# Tuning a minibinder against a Mesorhizobium TIGR02444 protein

The target is a TIGR02444 family protein, or possibly one domain of it, from an unclassified Mesorhizobium. Its binding site is mostly helical and mixes hydrophobic and charged side chains.

Target sequence: MKETVQLTSQRVNNEKAPADLWAFMLSVYSRPGVAPACLRLQDDHGLDIPLMLAVLYGGVTGRVPSSEQIRTFDQNCRVWRETAVRPLRQVRRAMKSHNWLASQPRILLLRERVKAAELDAEKVEAEVLEQMLGEILPSSRLCDVEGLLDLTVSVLDLYDPERKEWLPSDLNAIAAAVLLTVK

Starting binder, 72 residues: QEEEDGFSREQFLNIVESYKEDYKDEFGPEELEQLSELAEELLDENPSAYSSFFLFQDFIEEIIEEVEEENQ

Backbone model:
Amino acid sequence: MKETVQLTSQRVNNEKAPADLWAFMLSVYSRPGVAPACLRLQDDHGLDIPLMLAVLYGGVTGRVPSSEQIRTFDQNCRVWRETAVRPLRQVRRAMKSHNWLASQPRILLLRERVKAAELDAEKVEAEVLEQMLGEILPSSRLCDVEGLLDLTVSVLDLYDPERKEWLPSDLNAIAAAVLLTVK
Amino acid sequence: QEEEDGFSREQFLNIVESYKEDYKDEFGPEELEQLSELAEELLDENPSAYSSFFLFQDFIEEIIEEVEEENQ
Repeated sequence: MKETVQLTSQRVNNEKAPADLWAFMLSVYSRPGVAPACLRLQDDHGLDIPLMLAVLYGGVTGRVPSSEQIRTFDQNCRVWRETAVRPLRQVRRAMKSHNWLASQPRILLLRERVKAAELDAEKVEAEVLEQMLGEILPSSRLCDVEGLLDLTVSVLDLYDPERKEWLPSDLNAIAAAVLLTVK
Repeated sequence: QEEEDGFSREQFLNIVESYKEDYKDEFGPEELEQLSELAEELLDENPSAYSSFFLFQDFIEEIIEEVEEENQ
């Protein structure tokens, strides 16, 4: 029983390299251990998953952002997150959280359209991040595992600069997934 | 036009497998299989509905709660 899950995930390793940032983000997130690791970093430290993945994409595509650029990326995306992504999520959750609302078939149908809008809002964040990465001067210097860990910590420092209690296995799983996705 | 809207079915199920590994000490083999079965049923009913990071997180929480309620 053990390892069957990992064999299935490792067969995904033979996929073609992702065409863009959005495809990269989906591919990395779906690799073994990454989704629960991201959830823990998000819940415990406030990590924005799309920002982290975009920064790591820059690390392995020769557009390594500086700490100041990472801060700017976050500042720009935070406006969009707060304006659209989070409010749409809150509406989506609220439409199912109340017994009367959840019992109304027409409201549930409308909720599906809200879910689609939320997905589109997430894709817009990825598009903005990709544009900002494209403004970084290209370099042949690509991050290895240590570089990816340093970038992840730089992003975490935006949200939780005082805490150093993340799980090393979570950061390692994310970095490994990133390197496997771009090979 | 084959635009990427979100996770493919295979990617979605791979994420479910990651959560199954994460819950291996809390669930037995039957409960872990129930997670996979519920995920596949939901994908069959609504293949595009769970194609984002945050939608997936809510989806997995619902499936986990359903498995926990059934196996108290």

All structures and outcomes here are computed predictions, not laboratory measurements. Each design mutates the baseline, the best binder so far, and replaces it only by ranking higher. Mutations always refer to the binder.

## E17K/N46V/S52T/E62K

What follows from two charge reversals and two loop mutations?

Result: The design ranks far lower and is dropped. Binder E62 forms a salt bridge with target K96, whereas K62 puts like charges together, a plausible cause. T52 keeps the hydrogen bond to target E122 and adds contact with target W22, but the binder shifts and its F53 loses contacts with both. Positions 17 and 46 make no lasting contact.

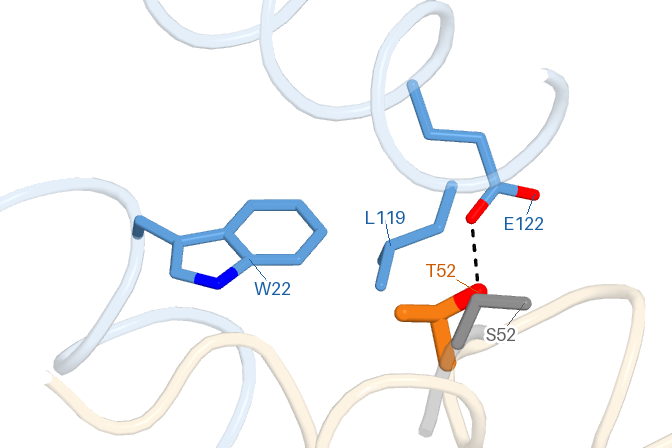
S52T beside target W22, L119 and E122, with the old side chain gray, the new one orange and target residues blue. Each close-up shows one of several predicted models, with close polar atoms joined by dashes; the text counts only contacts that most of the models share.

## D22Q/L55F/D58T

What if two aspartates turn neutral and a leucine aromatic?

Result: The modelled interaction gets much weaker, so the baseline stays. Salt bridges from binder D22 to target R40 and from binder D58 to target R92 and R93 give way to hydrogen bonds with R40 and R92. Neutral groups probably suit these arginines less well. F55 also leaves target R92 and E118 for L119.

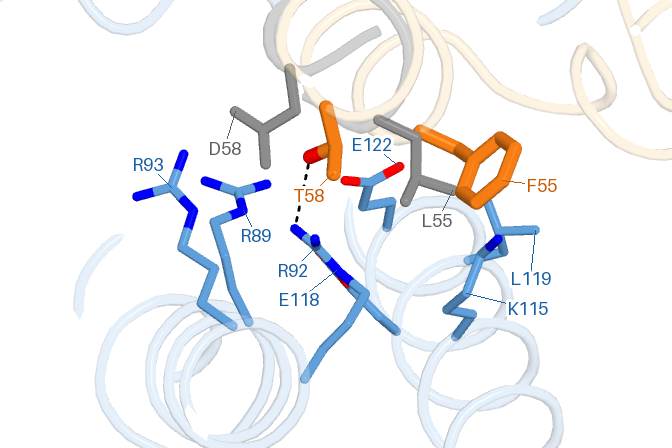
L55F and D58T near target R92, R93, K115, E118 and L119.

## L55Q/E61L/E62D

How do these three mutations in helix 3 fare?

Result: This design is expected to be a stronger binder and becomes the baseline. Q55 keeps leucine's contacts with target R92, K115 and E118, adding hydrogen bonds to E118 and the K115 backbone. An amide seems well suited to such polar surroundings. L61 gains hydrophobic contact with target L39, and D62 preserves the bridge to target K96. Any of them may contribute.

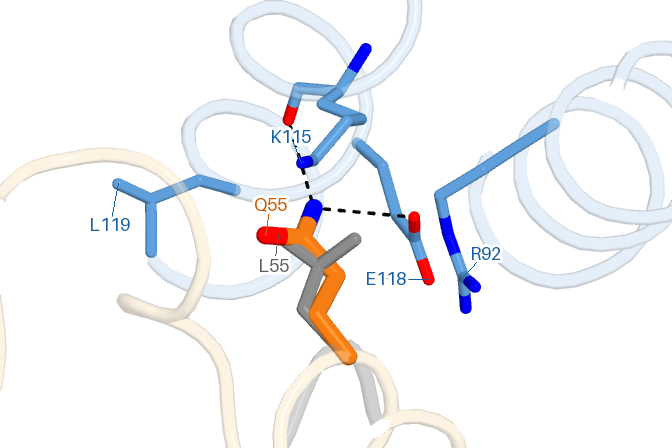
L55Q among target R92, K115, E118 and L119.

## Y19R/F53E/F54H

Can polar side chains replace three aromatics?

Result: The design ranks much lower and is discarded. No reliable binding arrangement emerges, so only the baseline offers clues. There, binder Y19 covers target A35, P36 and L39, while binder F53 nestles among target W22, M25, L26, Y29 and L53. Charges would probably be costly on either hydrophobic patch. H54's share is unclear.

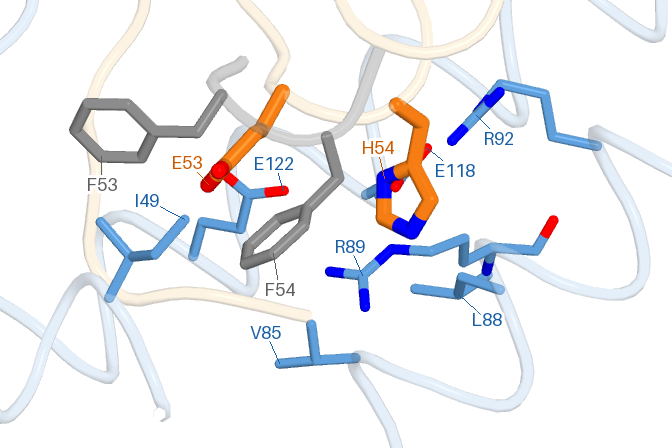
F53E and F54H overlaid on the baseline pose, near target I49, R89, R92 and E122.

## F12A/Y19W/F53M/F54S

What happens when three phenylalanines go and a tyrosine becomes tryptophan?

Result: The modelled interaction gets stronger, making this the new baseline. M53 stays hydrophobic, touching target M25, Y29, I49 and L53. S54 trades phenylalanine's broad packing for hydrogen bonds to target R89 and R92, perhaps a better match for that charged area. W19 covers the same patch as tyrosine, and position 12 remains outside the interface. The gain comes despite binder Q57 losing its hydrogen bond to target Q42.

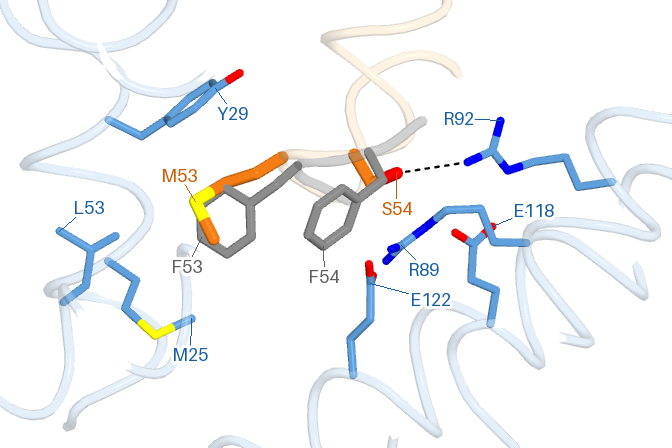
F53M and F54S with target M25, Y29, L53, R89 and R92.

## I15V/M53Q/D58E/D62I

How does the binder respond to two conservative swaps and two polarity changes?

Result: It is expected to be a far weaker binder, with no dependable placement, and is set aside. Q53 would bring an amide into the hydrophobic pocket, and I62 cannot pair with target K96. Subtler changes may matter too: V15 offers target Y29 and S30 less surface, and E58 lengthens the partner of target R92 and R93.

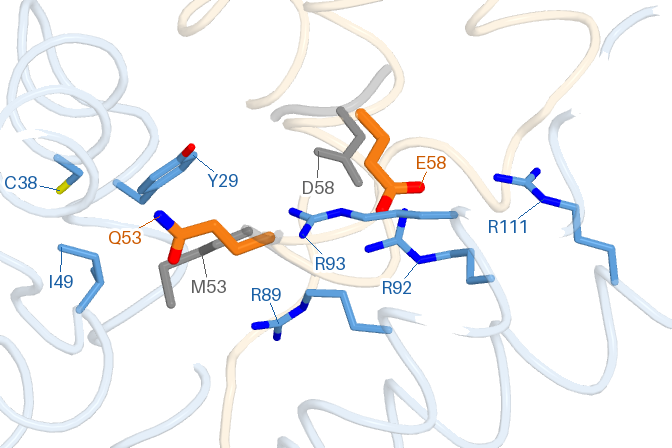
M53Q and D58E superimposed on the baseline pose, near target Y29, I49, R92 and R93.

## E4G/S48A/S51L/F59L

What do three loop mutations and one in helix 3 do?

Result: The design ranks higher and takes over as baseline. The contacts do not explain why. None of the new residues steadily touches the target, while A48 gives up a hydrogen bond to target E112 and L51 loses contact with target L119. An effect on the binder's own shape is possible.

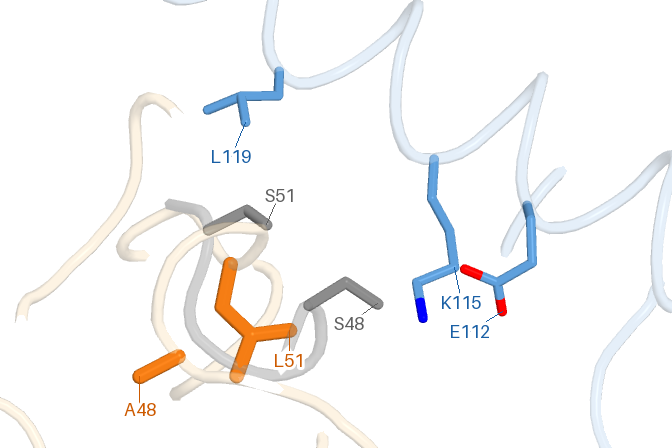
S51L and S48A near target E112, K115 and L119.

## W19Y/P29D/S52G/E68K

What if tyrosine returns at position 19, alongside three scattered mutations?

Result: The ranking is essentially unchanged, and the baseline is retained. Y19 covers target A35, P36 and L39 as tryptophan does, suggesting either ring serves. G52 loses the hydrogen bond to target E122 at no evident net cost. Binder positions 29 and 68 stay off the interface.

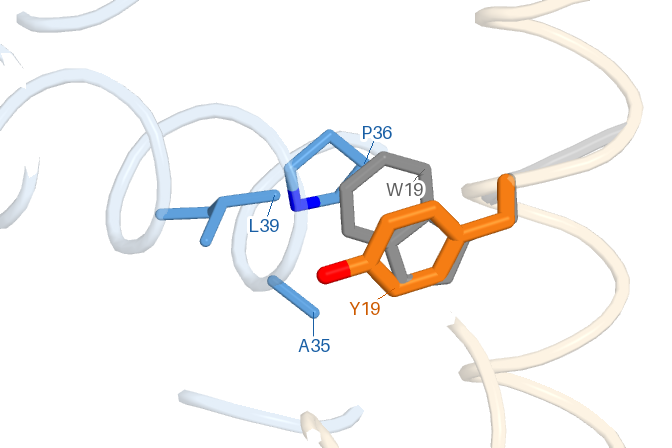
W19Y against target A35, P36 and L39.

## D5W/F7Y/Q11Y/N46G

How do new aromatics near the N-terminus and a loop glycine fare?

Result: The modelled interaction gets far weaker, and the design is dropped. Its position on the target is uncertain. W5 cannot keep the baseline's salt bridge to target K123, Y7 adds a hydroxyl where phenylalanine meets target L26 and Y29, and Y11 might crowd target S30. Binder N46 only grazes the target to begin with.

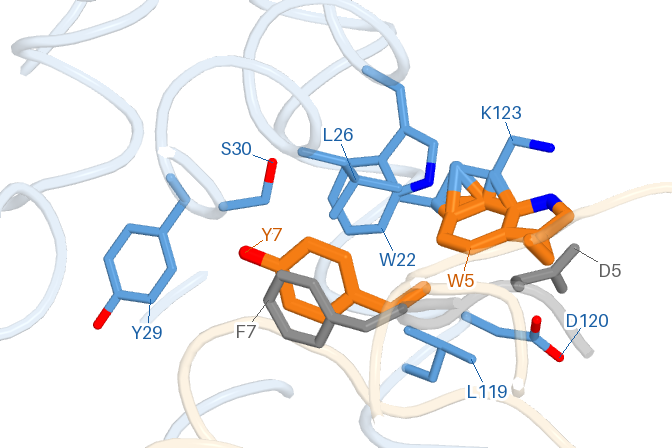
D5W and F7Y near target W22, L26, Y29 and K123.

## I15V/S18W/Q55Y/D58W

What comes of three large rings and a shorter residue at position 15?

Result: This design ranks far below the baseline, which stands. The complex is not reliably predicted. Binder S18 normally hydrogen bonds to the backbone of target R31 and G33, where tryptophan may be too bulky. W58 removes the charge facing target R92 and R93, and Y55 replaces a hydrogen-bonding amide.

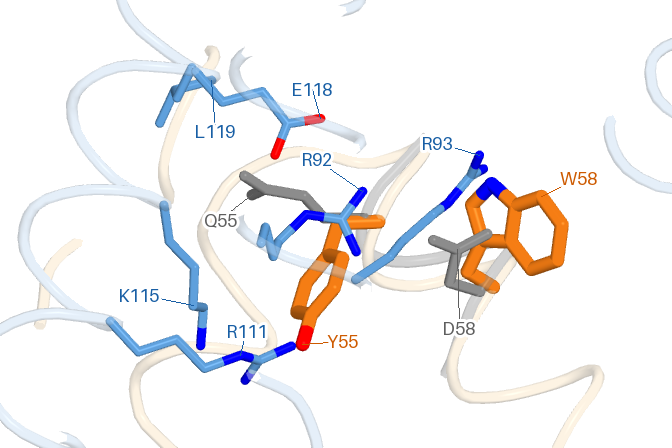
Q55Y and D58W laid over the baseline pose, near target R92, R93, K115 and E118.

## D5S/Q11L/I15D/Q55F

What if a negative charge moves into helix 1 while two glutamines turn hydrophobic?

Result: A much weaker binder is expected, and the mutations are abandoned. With no trustworthy arrangement, causes are inferred: D15 would put a charge against the ring of target Y29, S5 forfeits the bridge to target K123, and F55 lacks glutamine's hydrogen-bonding groups.

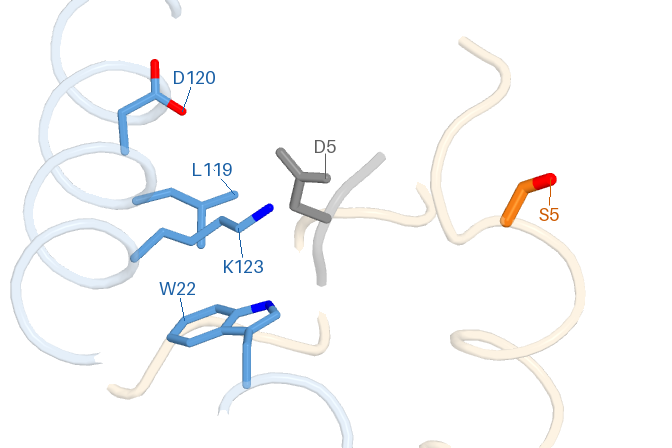
D5S overlaid on the baseline pose, near target W22, L119, D120 and K123.

## W19Y/S52G/S54N

How do W19Y and S52G fare with asparagine at position 54?

Result: The modelled interaction stays about as strong, leaving the baseline in place. Y19 and G52 behave as before. N54 still touches target R89 but hydrogen bonds to target E122 instead. This position appears to accept either small polar residue.

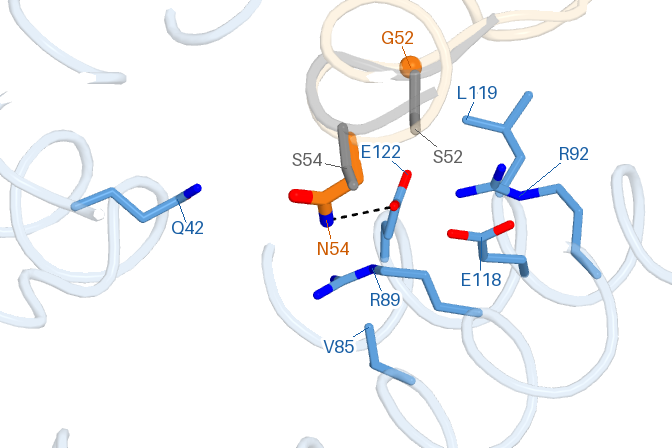
S54N and S52G near target R89, L119 and E122.

## N14Q/S18A/D58S/D62T

What follows when helix 3 loses two acids and helix 1 changes modestly?

Result: The design ranks much lower and is not kept. The binder shifts, with S58 only brushing target R92 and R93 and T62 making no steady contact. A18 loses the hydrogen bonds to the target's R31 and G33 backbone, and Q14 loses a marginal contact with target S30. Losing polar anchors on both helices probably explains the drop.

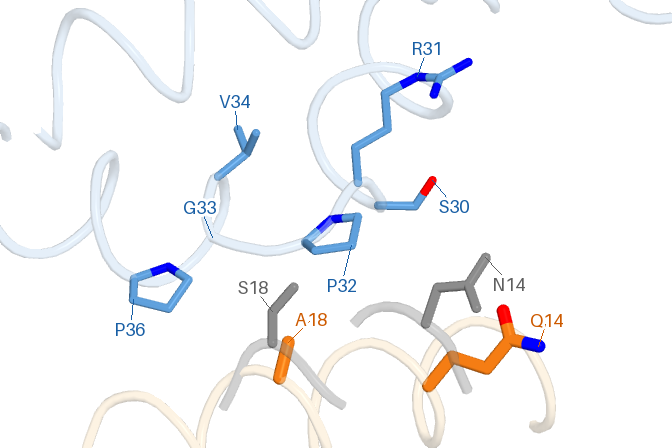
S18A and N14Q beside target S30, R31, P32 and G33.

## D5V/Q11L/W19I/Q55S

Can aliphatic residues serve at positions 5, 11 and 19, with serine at 55?

Result: The modelled interaction weakens sharply, so the baseline holds. No convincing binding mode appears. V5 has no charge for target K123, I19 may cover less of target A35, P36 and L39, and S55 is probably too short to reproduce glutamine's hydrogen bonds.

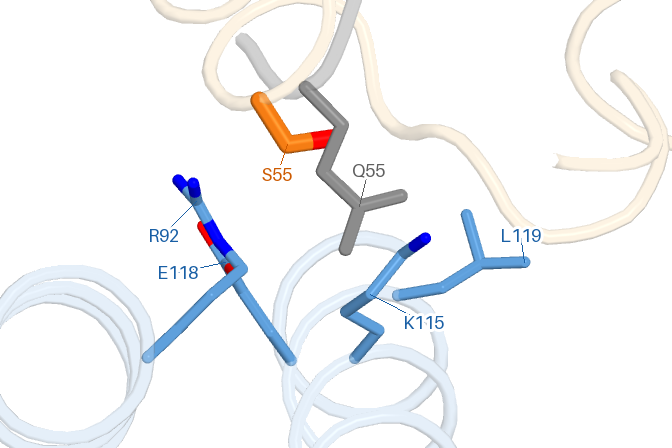
Q55S near target R92, K115, E118 and L119.

## G6I/Q55Y/L61I/D62I

What do three isoleucines and a tyrosine do?

Result: The design is expected to be a far weaker binder and is discarded. It sits differently, and no mutated residue keeps steady contact. Gone are binder Q55's hydrogen bonds, L61's contact with target L39 and D62's bridge to target K96. The shift makes cause and consequence hard to separate.

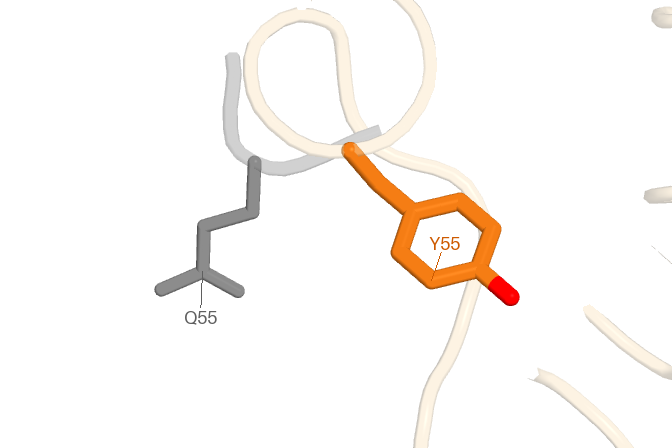
Q55Y with the old binder laid onto the new pose, and no target residue close enough to draw.

## F7M/S18Q/D22S/S52K

How do two longer replacements for serine fare alongside the loss of a ring and an acid?

Result: The ranking falls steeply, and the baseline remains. The binder cannot be placed with confidence. Q18 may be too long beside the target's R31–G33 loop, S22 gives up the bridge to target R40, and M7 removes the ring against target L26 and Y29. K52 could in principle pair with target E122, but no overall benefit shows.

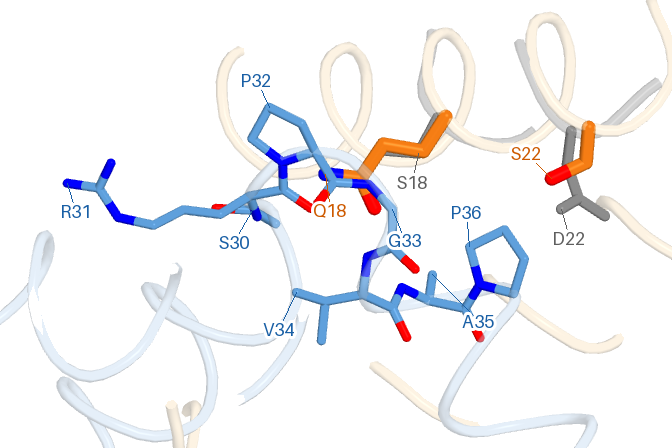
S18Q and D22S superimposed on the baseline pose, near target R31, P32, G33 and P36.

## D5T/M53D/S54E/Q55L

What if helix 3 begins with two acids and a leucine, and position 5 turns neutral?

Result: The modelled interaction gets much weaker, with no well-defined complex, and the design is dropped. D53 would bury a charge among target M25, Y29 and L53. E54 might attract target R89 but repel target E122. T5 and L55 give up a salt bridge and hydrogen bonds, respectively.

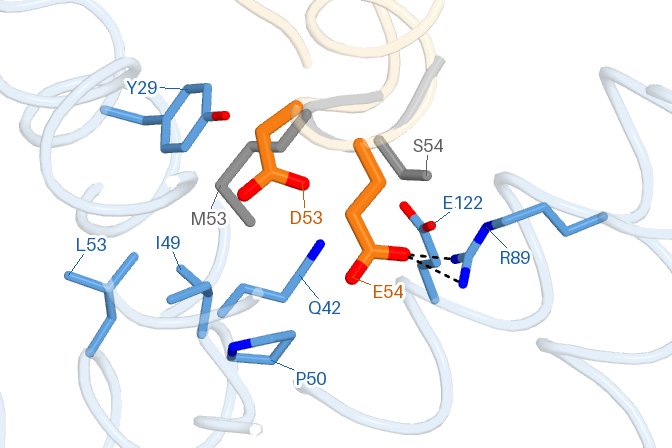
M53D and S54E near target Y29, L53, R89 and E122.

## S52T/M53E/Q55R/D62E

What happens with opposite charges at positions 53 and 55, plus two conservative swaps?

Result: The design ranks far lower and is set aside. Its placement is unreliable, but E53 is a likely cause, again bringing charge to the hydrophobic pocket. R55 may also be repelled by target R92 and K115. E62 is less suspect, since it pairs with target K96 in the starting binder.

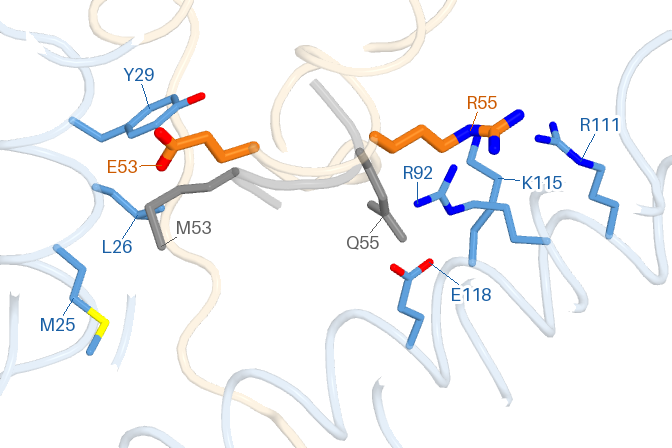
Q55R and M53E overlaid on the baseline pose, near target M25, Y29, R92 and K115.

## What this target wants from a binder

The best design combines L55Q/E61L/E62D, F12A/Y19W/F53M/F54S and E4G/S48A/S51L/F59L. It is expected to be a far stronger binder than the start, and its interface is confidently predicted.

Final sequence: QEEGDGFSREQALNIVESWKEDYKDEFGPEELEQLSELAEELLDENPAAYLSMSQFQDLILDIIEEVEEENQ

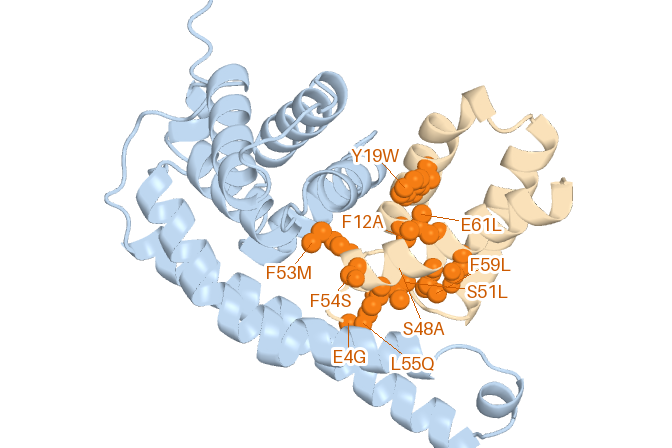
The final complex, with the target pale blue, the binder pale orange and side chains that differ from the start as orange spheres.

Because mutations come in groups, each preference is an inference. The predictions favor hydrophobic binder residues on the target's nonpolar patches: methionine or phenylalanine at 53 against target M25, Y29 and L53, and tryptophan or tyrosine at 19 over target A35, P36 and L39. Binder F7, I15 and L61 extend this packing.

Around these patches, they favor acids at binder positions 5, 22, 58 and 62, facing target K123, R40, R92/R93 and K96, respectively. Neutral hydrogen-bonding residues complete the interface: serine at 18 against the target's loop backbone, serine or asparagine at 54 beside target R89, and glutamine at 55 reaching target K115 and E118.

The predictions disfavor polar or charged residues at binder position 53, charges at 15 or 19, bulk at 18, aromatics at 55, and removing or reversing the acids that meet the target's arginines and lysines.